# Side-chain replacements in a nanobody against a VapC toxin

The target is a VapC family toxin from a type II toxin-antitoxin system of Candidatus Accumulibacter. The site is largely helical, mixing hydrophobic side chains with several acidic ones.

Target sequence: MTTVLVDSCVIIDLLAAESDWYEWAMATISALSESRALAINQIIYAEIAAVYDTPADLELALAPFEFIRLSLPWEAAFLSGTAYRIYRQRGGHRRSPLPDFYIGAHAMTAGMALLTRDETRYRGYFPRLRLITPTTE

Starting nanobody: QVQLQESGGGLVQAGGSLRLSCAASGTLISKYFMGWYRQAPGKQREWVAGISINGRTFYADFVKGRFTISRDNAKNTVFLQMNSLKPEDTAVYYCNRPHLSRFGGGVPWGKGTQVTVSS

In silico complex, binder last:
């Protein structure tokens, strides 16, 4: 059974009941959790952490969803650097790889689908990555 | 204005049972992941059990097999059936939903309901 990596934007939608995407995120997470393992990594955790005051508050919010916590593999880190090189060749100006490169590379190298709202951000660098988005069925 | 009222706590001997209720107003619990949480004196609040919008239930390891979460959408109420109670279960119990701390959308914690399990 394939594990699904859950992007931070989806988790933020789950936690912000007034998000336009709350109902989609909640329904999707609930349905996937019936048959799939749901995972996050440190990059995703860090992005969510930006909106919490303490680790204890964040852990309390995440506990009900039972996300598996995965470490970023070295192979994914290398692929993230490759995506960054392509980003720079396309005229990008950021001085380090974007969080999306780490997240997309992790999903690719570990054979996971990625649950996200930001389809365009990932397809440009990971065209074979399986995405679960509001527009896919 | 969202309000959550917990009830059903009390003093019970180890091995006993209690049924907690959480009546909600100002929101429909059917639209949210709802949870029970607890806080013992001097400890951090911890998640106990949850129920998703499609009715799937989730439990912290320390209560699996002993507690059952349920809800009645028509009564807008969430329940926690607690069996085989242990002194370690002594705490104030709260219901709520997961939320961001910085961006709003959270529901204020209610007063909770005290559960005391004597040995």
């Amino acid at each position: 059974m394939t594990t699904v990596l859950v992007d931070s934007c989806v988790i933020i939608d789950l936690l912000a009941a007034e998000s336009d995407w709350y109902e989609w995120a909640m329904a999707t997470i609930s349905a996937l959790s019936e048959s799939r393992a749901l995972a996050i990594n440190q990059i995703i955790y860090a992005e969510i952490a930006a909106v919490y005051d303490t680790p204890a508050d964040l852990e309390l919010a995440l506990a009900p969803f039972e996300f598996i916590r995965l470490s970023l593999p070295w192979e994914a880190a290398f692929l993230s650097g490759t995506a960054y090189r392509i980003y720079r060749q396309r005229g990008g100006h950021r001085r380090s790889p974007l969080p999306d490169f780490y997240i997309g590379a992790h999903a690719m190298t570990a054979g996971m689908a990625l649950l996200t709202r930001d389809e365009t951000r990932y397809r440009g660098y990971f065209p074979r990555l399986r995405l679960i988005t509001p527009t896919t069925e | 204005q969202v309000q959550l009222q917990e009830s059903g706590g009390g003093l019970v001997q180890a091995g006993g049972s209690l049924r907690l209720s959480c009546a909600a107003s100002g929101t429909l619990i059917s639209k949210y992941f709802m949870g029970w949480y607890r806080q013992a004196p001097g400890k951090q609040r911890e998640w106990v059990a949850g129920i998703s919008i499609n009715g799937r239930t989730f439990y912290a390891d320390f209560v699996k097999g002993r507690f059952t979460i349920s809800r009645d959408n028509a009564k807008n109420t969430v329940f926690l059936q607690m069996n085989s109670l242990k002194p370690e279960d002594t705490a104030v119990y709260y219901c709520n939903r997961p939320h961001l701390s910085r961006f709003g959308g959270g529901v204020p914690w209610g007063k909770g309901t005290q559960v005391t399990v004597s040995s």

All structures and binding changes here are computed predictions, not measurements. Numbering is sequential along each chain, with no antibody scheme. Each variant is built on and compared with the template, the best design so far.

## F33E, S52T and F58Y

Binder Phe33 packs on target Met26, Pro64 and Phe65, Ser52 grazes target Ser30, and Phe58 meets target Glu66. Keep or toss F33E, S52T and F58Y?

Toss; predicted binding worsens sharply, and no reliable pose emerges. Burying a charge among Phe33's hydrophobic partners is a plausible cause, though three replacements share the result.

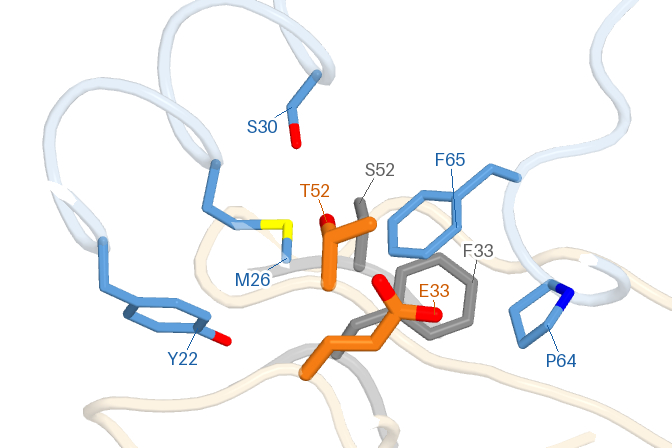
F33E and S52T near target Met26, Ser30, Pro64 and Phe65, with old side chains gray, new ones orange and target residues blue. The close-ups each come from a single predicted structure, whose polar contacts are dashed; the discussion ignores those that don't recur across predictions.

## R56D, R97G and L100Y

Binder Arg56 hydrogen-bonds to target Ser33 beside Glu34, Arg97 brushes target Ala17, and Leu100 packs on target Leu15, Ala16 and Tyr52. What follows from R56D, R97G and L100Y?

Greatly reduced predicted binding, with no trustworthy pose. Aspartate may repel target Glu34, and tyrosine may crowd the leucine's niche.

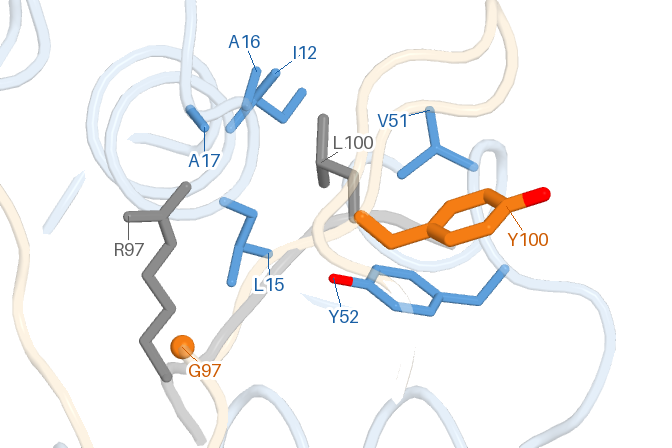
L100Y and R97G near target Leu15, Ala16, Ala17 and Tyr52.

## G105S

Binder Gly105, in CDR3, makes no steady target contact. After G105S, how well should the nanobody bind?

Probably about as well as before. Serine also stays clear of the target. A salt bridge appears between binder Arg102 and target Asp53, without evident benefit.

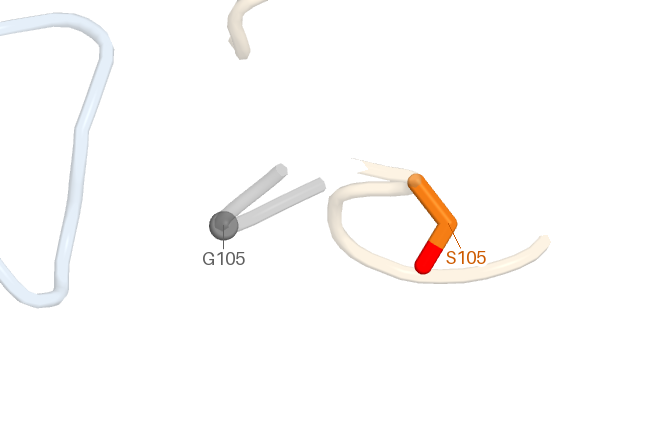
G105S, with the old binder laid onto the new pose and no target residue near enough to draw.

## I53V, P98R and S101D

Binder Ile53 rests on target Met26 and Ala27, Pro98 on target Ala61, Pro64 and Phe65, and Ser101 on target Tyr52. Are I53V, P98R and S101D bad news?

Yes, predicted binding suffers badly, and the model finds no convincing pose. Arginine may suit the hydrophobic patch poorly, and aspartate approaches acidic target residues, but neither is tested alone here.

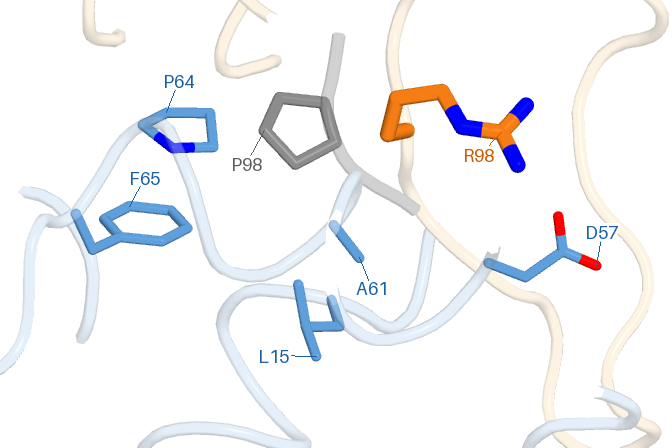
P98R near target Leu15, Ala61, Pro64 and Phe65.

## I53V, R56E and H99W

Binder Ile53 touches target Met26 and Ala27, Arg56 bonds to target Ser33, and His99's backbone bonds to target Tyr52. Would I53V, R56E and H99W disrupt binding?

Yes, binding is predicted to weaken. Trp99 keeps the backbone bond and reaches target Leu60, but Val53 loses target Ala27. Glu56 gives up the hydrogen bonds and sits near target Glu34, so repulsion may contribute.

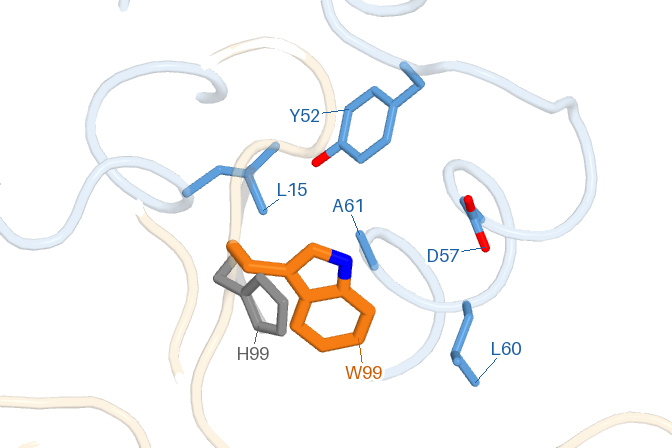
H99W near target Tyr52, Asp57 and Leu60.

## K31Y, N54Y and F58L

Binder Lys31 skims target Tyr22, Asn54 hydrogen-bonds to target Glu34, and Phe58 packs on target Glu66. Keep or toss K31Y, N54Y and F58L?

Toss; modelled binding worsens. Tyr54 trades the hydrogen bond for packing on target Ala27, while Tyr31 and Leu58 make only glancing contact. The blame cannot be divided.

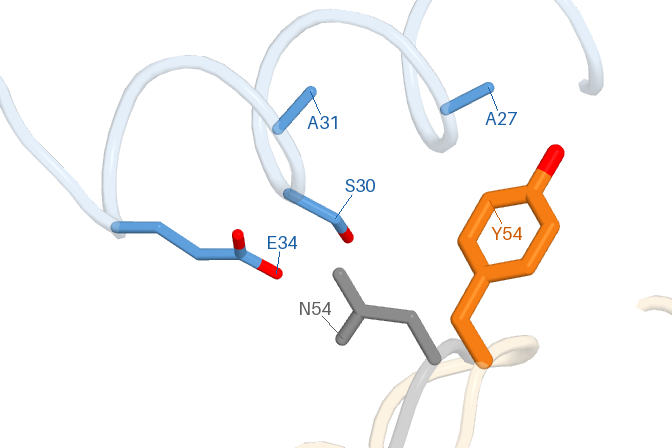
N54Y near target Ala27, Ser30 and Glu34.

## F103Y

Binder Phe103 packs on target Val51. What is the binding consequence of F103Y?

Essentially unaltered predicted binding. Tyrosine leaves target Val51 and grazes Asp53, which gains a salt bridge with binder Arg102. The phenylalanine contact seems dispensable.

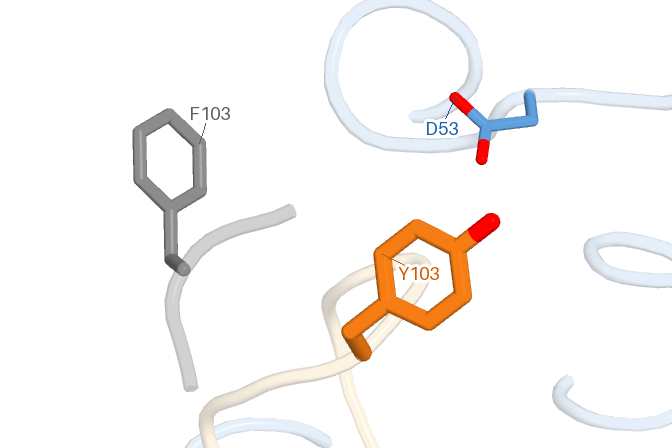
F103Y near target Asp53, with the old binder laid onto the new pose.

## K31R

Binder Lys31 lightly touches target Tyr22. How well should the K31R variant bind?

Probably much like the template. Arginine forms a salt bridge with target Glu23, but other contacts lapse, including binder Asn54's bond to target Glu34. Gains and losses may cancel.

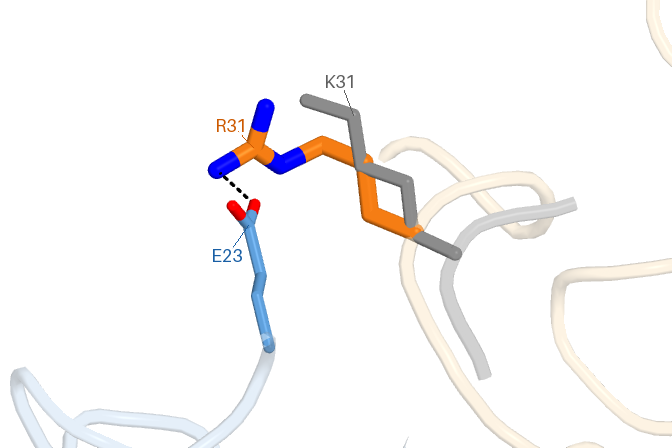
K31R beside target Glu23.

## S101N

Binder Ser101 packs on target Tyr52. Is S101N bad news for binding?

No, predicted binding rises, and this variant becomes the template. Asparagine keeps target Tyr52, reaches Asp57 and hydrogen-bonds to the Asp53 backbone. Elsewhere, binder Phe33 gains a backbone bond to target Tyr22 and Asn54 loses target Glu34. A better local fit may help, though the cause is uncertain.

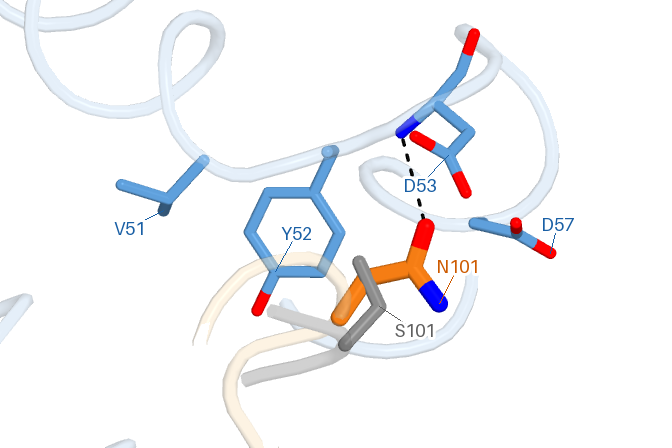
S101N near target Tyr52, Asp53 and Asp57.

## N54F

Binder Asn54 now has no steady target contact. Would N54F disrupt binding?

Yes, computed binding falls, although phenylalanine packs on target Met26 and Ala27. The contacts do not explain the loss, but both aromatic residues tried here occur in poorer variants.

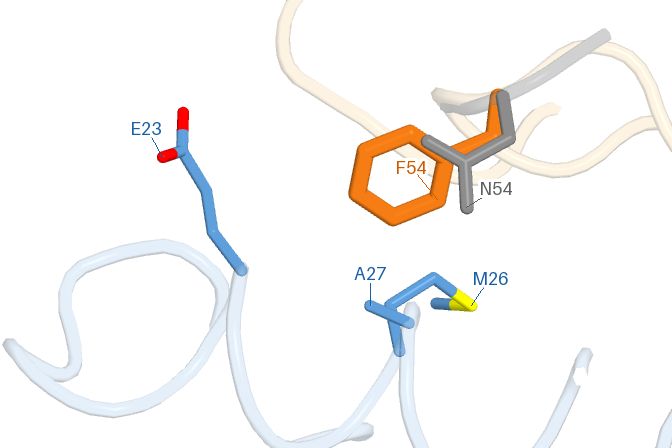
N54F near target Glu23, Met26 and Ala27.

## Y32I

Binder Tyr32, in CDR1, packs on target Ala17 and Tyr22. Keep or toss Y32I?

Toss; predicted binding worsens. Isoleucine holds only target Tyr22, and binder Asn101 loses its bond to target Asp53. The longer aromatic side chain probably spans this surface better.

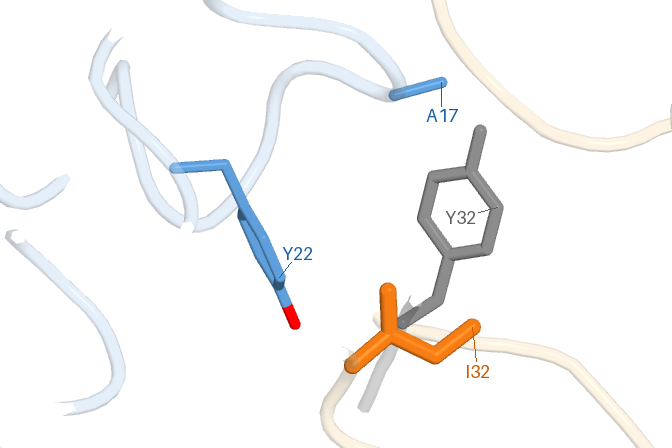
Y32I near target Ala17 and Tyr22.

## N101D

Binder Asn101 packs on target Tyr52 and Asp57 and bonds to the Asp53 backbone. What does N101D mean for binding?

Reduced binding, by prediction. Aspartate keeps target Tyr52 but loses the hydrogen bond and brings negative charge close to Asp53 and Asp57. Since its shape resembles asparagine's, repulsion is the likely cause.

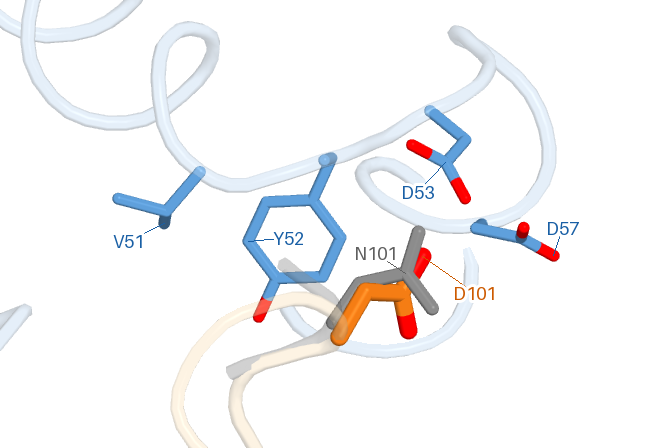
N101D near target Tyr52, Asp53 and Asp57.

## L100F

Binder Leu100 packs on target Leu15, Ala16 and Tyr52, with a backbone hydrogen bond to Leu15. After L100F, how well should the nanobody bind?

Probably less well. Phenylalanine adds target Ile12 and Val51, but the Leu15 bond disappears, as does binder Arg102's backbone bond to target Val51. The bulkier ring may push CDR3 out of register.

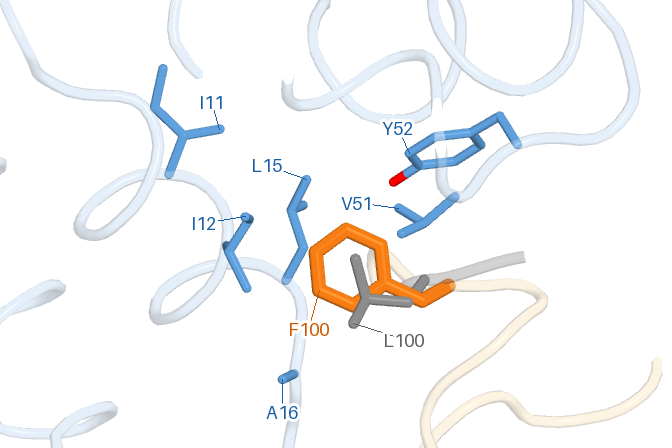
L100F near target Ile12, Leu15, Ala16, Val51 and Tyr52.

## S52F

Binder Ser52, in CDR2, only brushes target Ser30. Is S52F bad news?

No, predicted binding improves, giving a new template. Phenylalanine packs on target Met26, Ser30 and Phe65, apparently filling hydrophobic space that serine leaves empty. Binder Ile53 also gains target Tyr22, and Asn54 bonds to target Ser30.

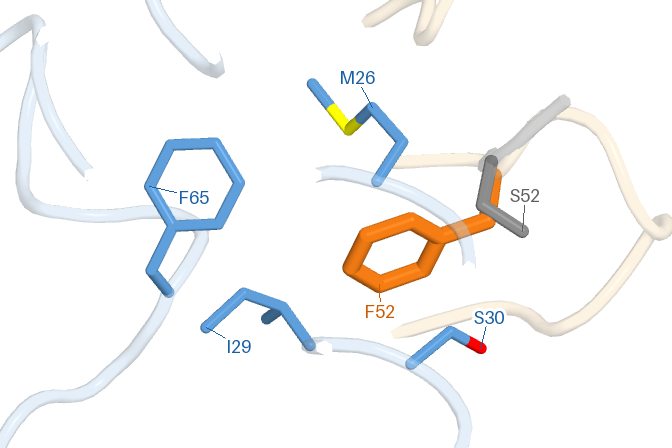
S52F near target Met26, Ile29, Ser30 and Phe65.

## I53S, R56N and P98L

Binder Ile53 packs on target Tyr22 and Met26, Arg56 bonds to target Ser30 and Ser33, and Pro98 meets target Phe65. Would I53S, R56N and P98L disrupt binding?

Yes, severely in the model. Ser53 scarcely reaches target Met26, Asn56 bonds only to target Ser30, and Leu98 shifts to target Leu15 and Ala61. Lost packing, lost hydrogen bonding and a looser CDR3 could all contribute.

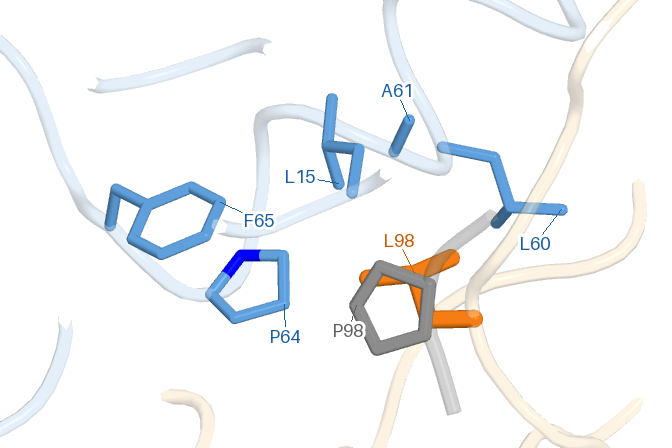
P98L near target Leu15, Ala61 and Phe65.

## N101A

Binder Asn101 touches target Tyr52, Asp53 and Asp57, and bonds to the Val51 and Asp53 backbones. Keep or toss N101A?

Either; predicted binding is about the same, so the template keeps asparagine. Alanine retains only target Tyr52. The hydrogen bonds therefore seem unnecessary here, and may not explain asparagine's earlier advantage over serine.

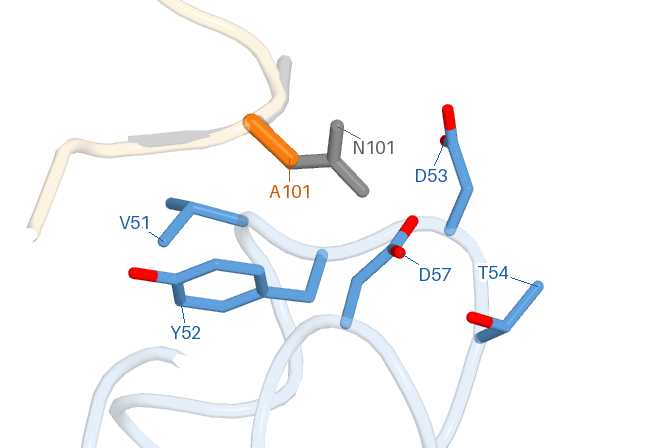
N101A near target Val51, Tyr52, Asp53 and Asp57.

## I53L, F58V and N101H

Binder Ile53 packs on target Tyr22 and Met26, Phe58 grazes target Ser33, Pro64 and Glu66, and Asn101 lies against target Tyr52, Asp53 and Asp57. What follows from I53L, F58V and N101H?

Enhanced predicted binding, and all three enter the template. Leu53 adds target Glu23, Val58 just brushes target Pro64, and His101 hydrogen-bonds to target Asp57. Binder Phe52 loses target Phe65. Leucine may fit better, but no single replacement can claim the gain.

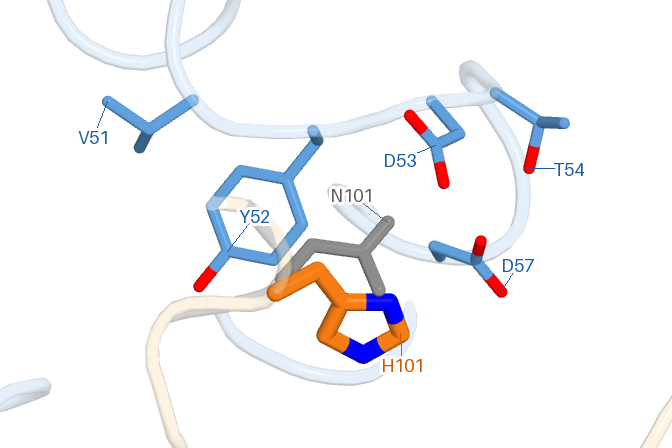
N101H near target Tyr52, Asp53 and Asp57.

## H101A

Binder His101 packs on target Tyr52 and Asp57 and hydrogen-bonds to the latter. How well should the H101A variant bind?

Probably about as well as the template, which stays. Alanine merely skims target Val51 and Tyr52, suggesting that histidine's bond adds little.

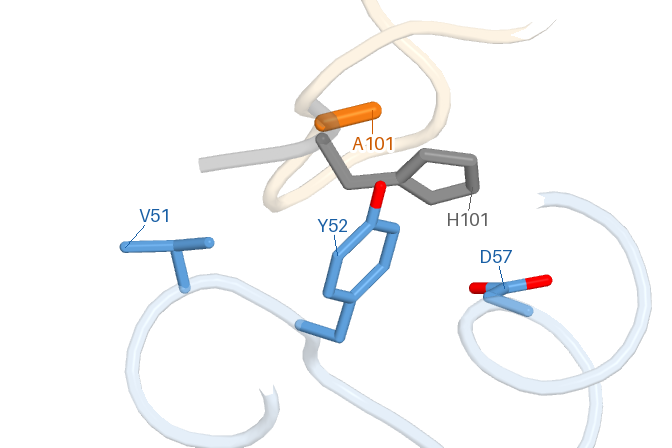
H101A near target Val51, Tyr52 and Asp57.

## The resulting design

The best design carries S52F, I53L, F58V and S101H relative to the start. Its predicted binding is far better, and its interface is modelled with confidence.

Final nanobody: QVQLQESGGGLVQAGGSLRLSCAASGTLISKYFMGWYRQAPGKQREWVAGIFLNGRTVYADFVKGRFTISRDNAKNTVFLQMNSLKPEDTAVYYCNRPHLHRFGGGVPWGKGTQVTVSS

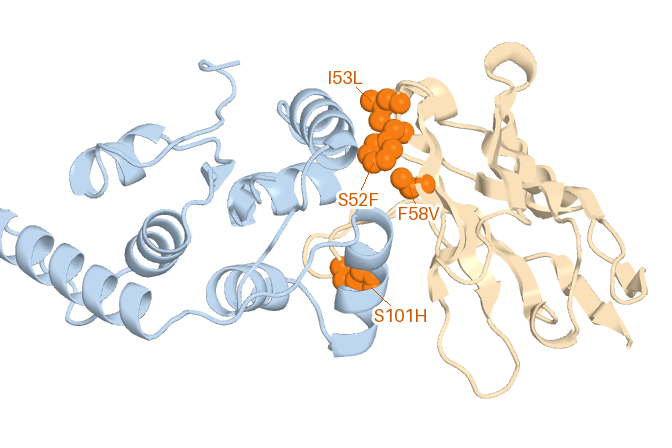
The final complex, with the target pale blue, the binder pale orange and side chains that differ from the start as orange spheres.

## What this target wants

The predictions favor hydrophobic cover around target Met26, supplied by binder Phe33, Phe52 and Leu53, with aromatic Tyr32 spanning target Ala17 and Tyr22. In CDR3 they favor leucine at 100, backbone-bonded to target Leu15. Binder Tyr37, Arg45 and Trp109 cover target Leu60, while Trp47 and Pro98 pack along the stretch from target Ala61 to Phe65. Phe33, Arg56 and Pro98 look worth keeping, though they are only replaced in combinations.

Binder position 101 accepts asparagine, histidine or alanine, and conservative replacements at 31, 103 and 105 matter little. The predictions argue against aromatic rings at 54 and 100, and against acidic side chains at 101 and probably 33 and 56. Extra contacts alone do not ensure better predicted binding, especially when they come at the cost of backbone hydrogen bonds.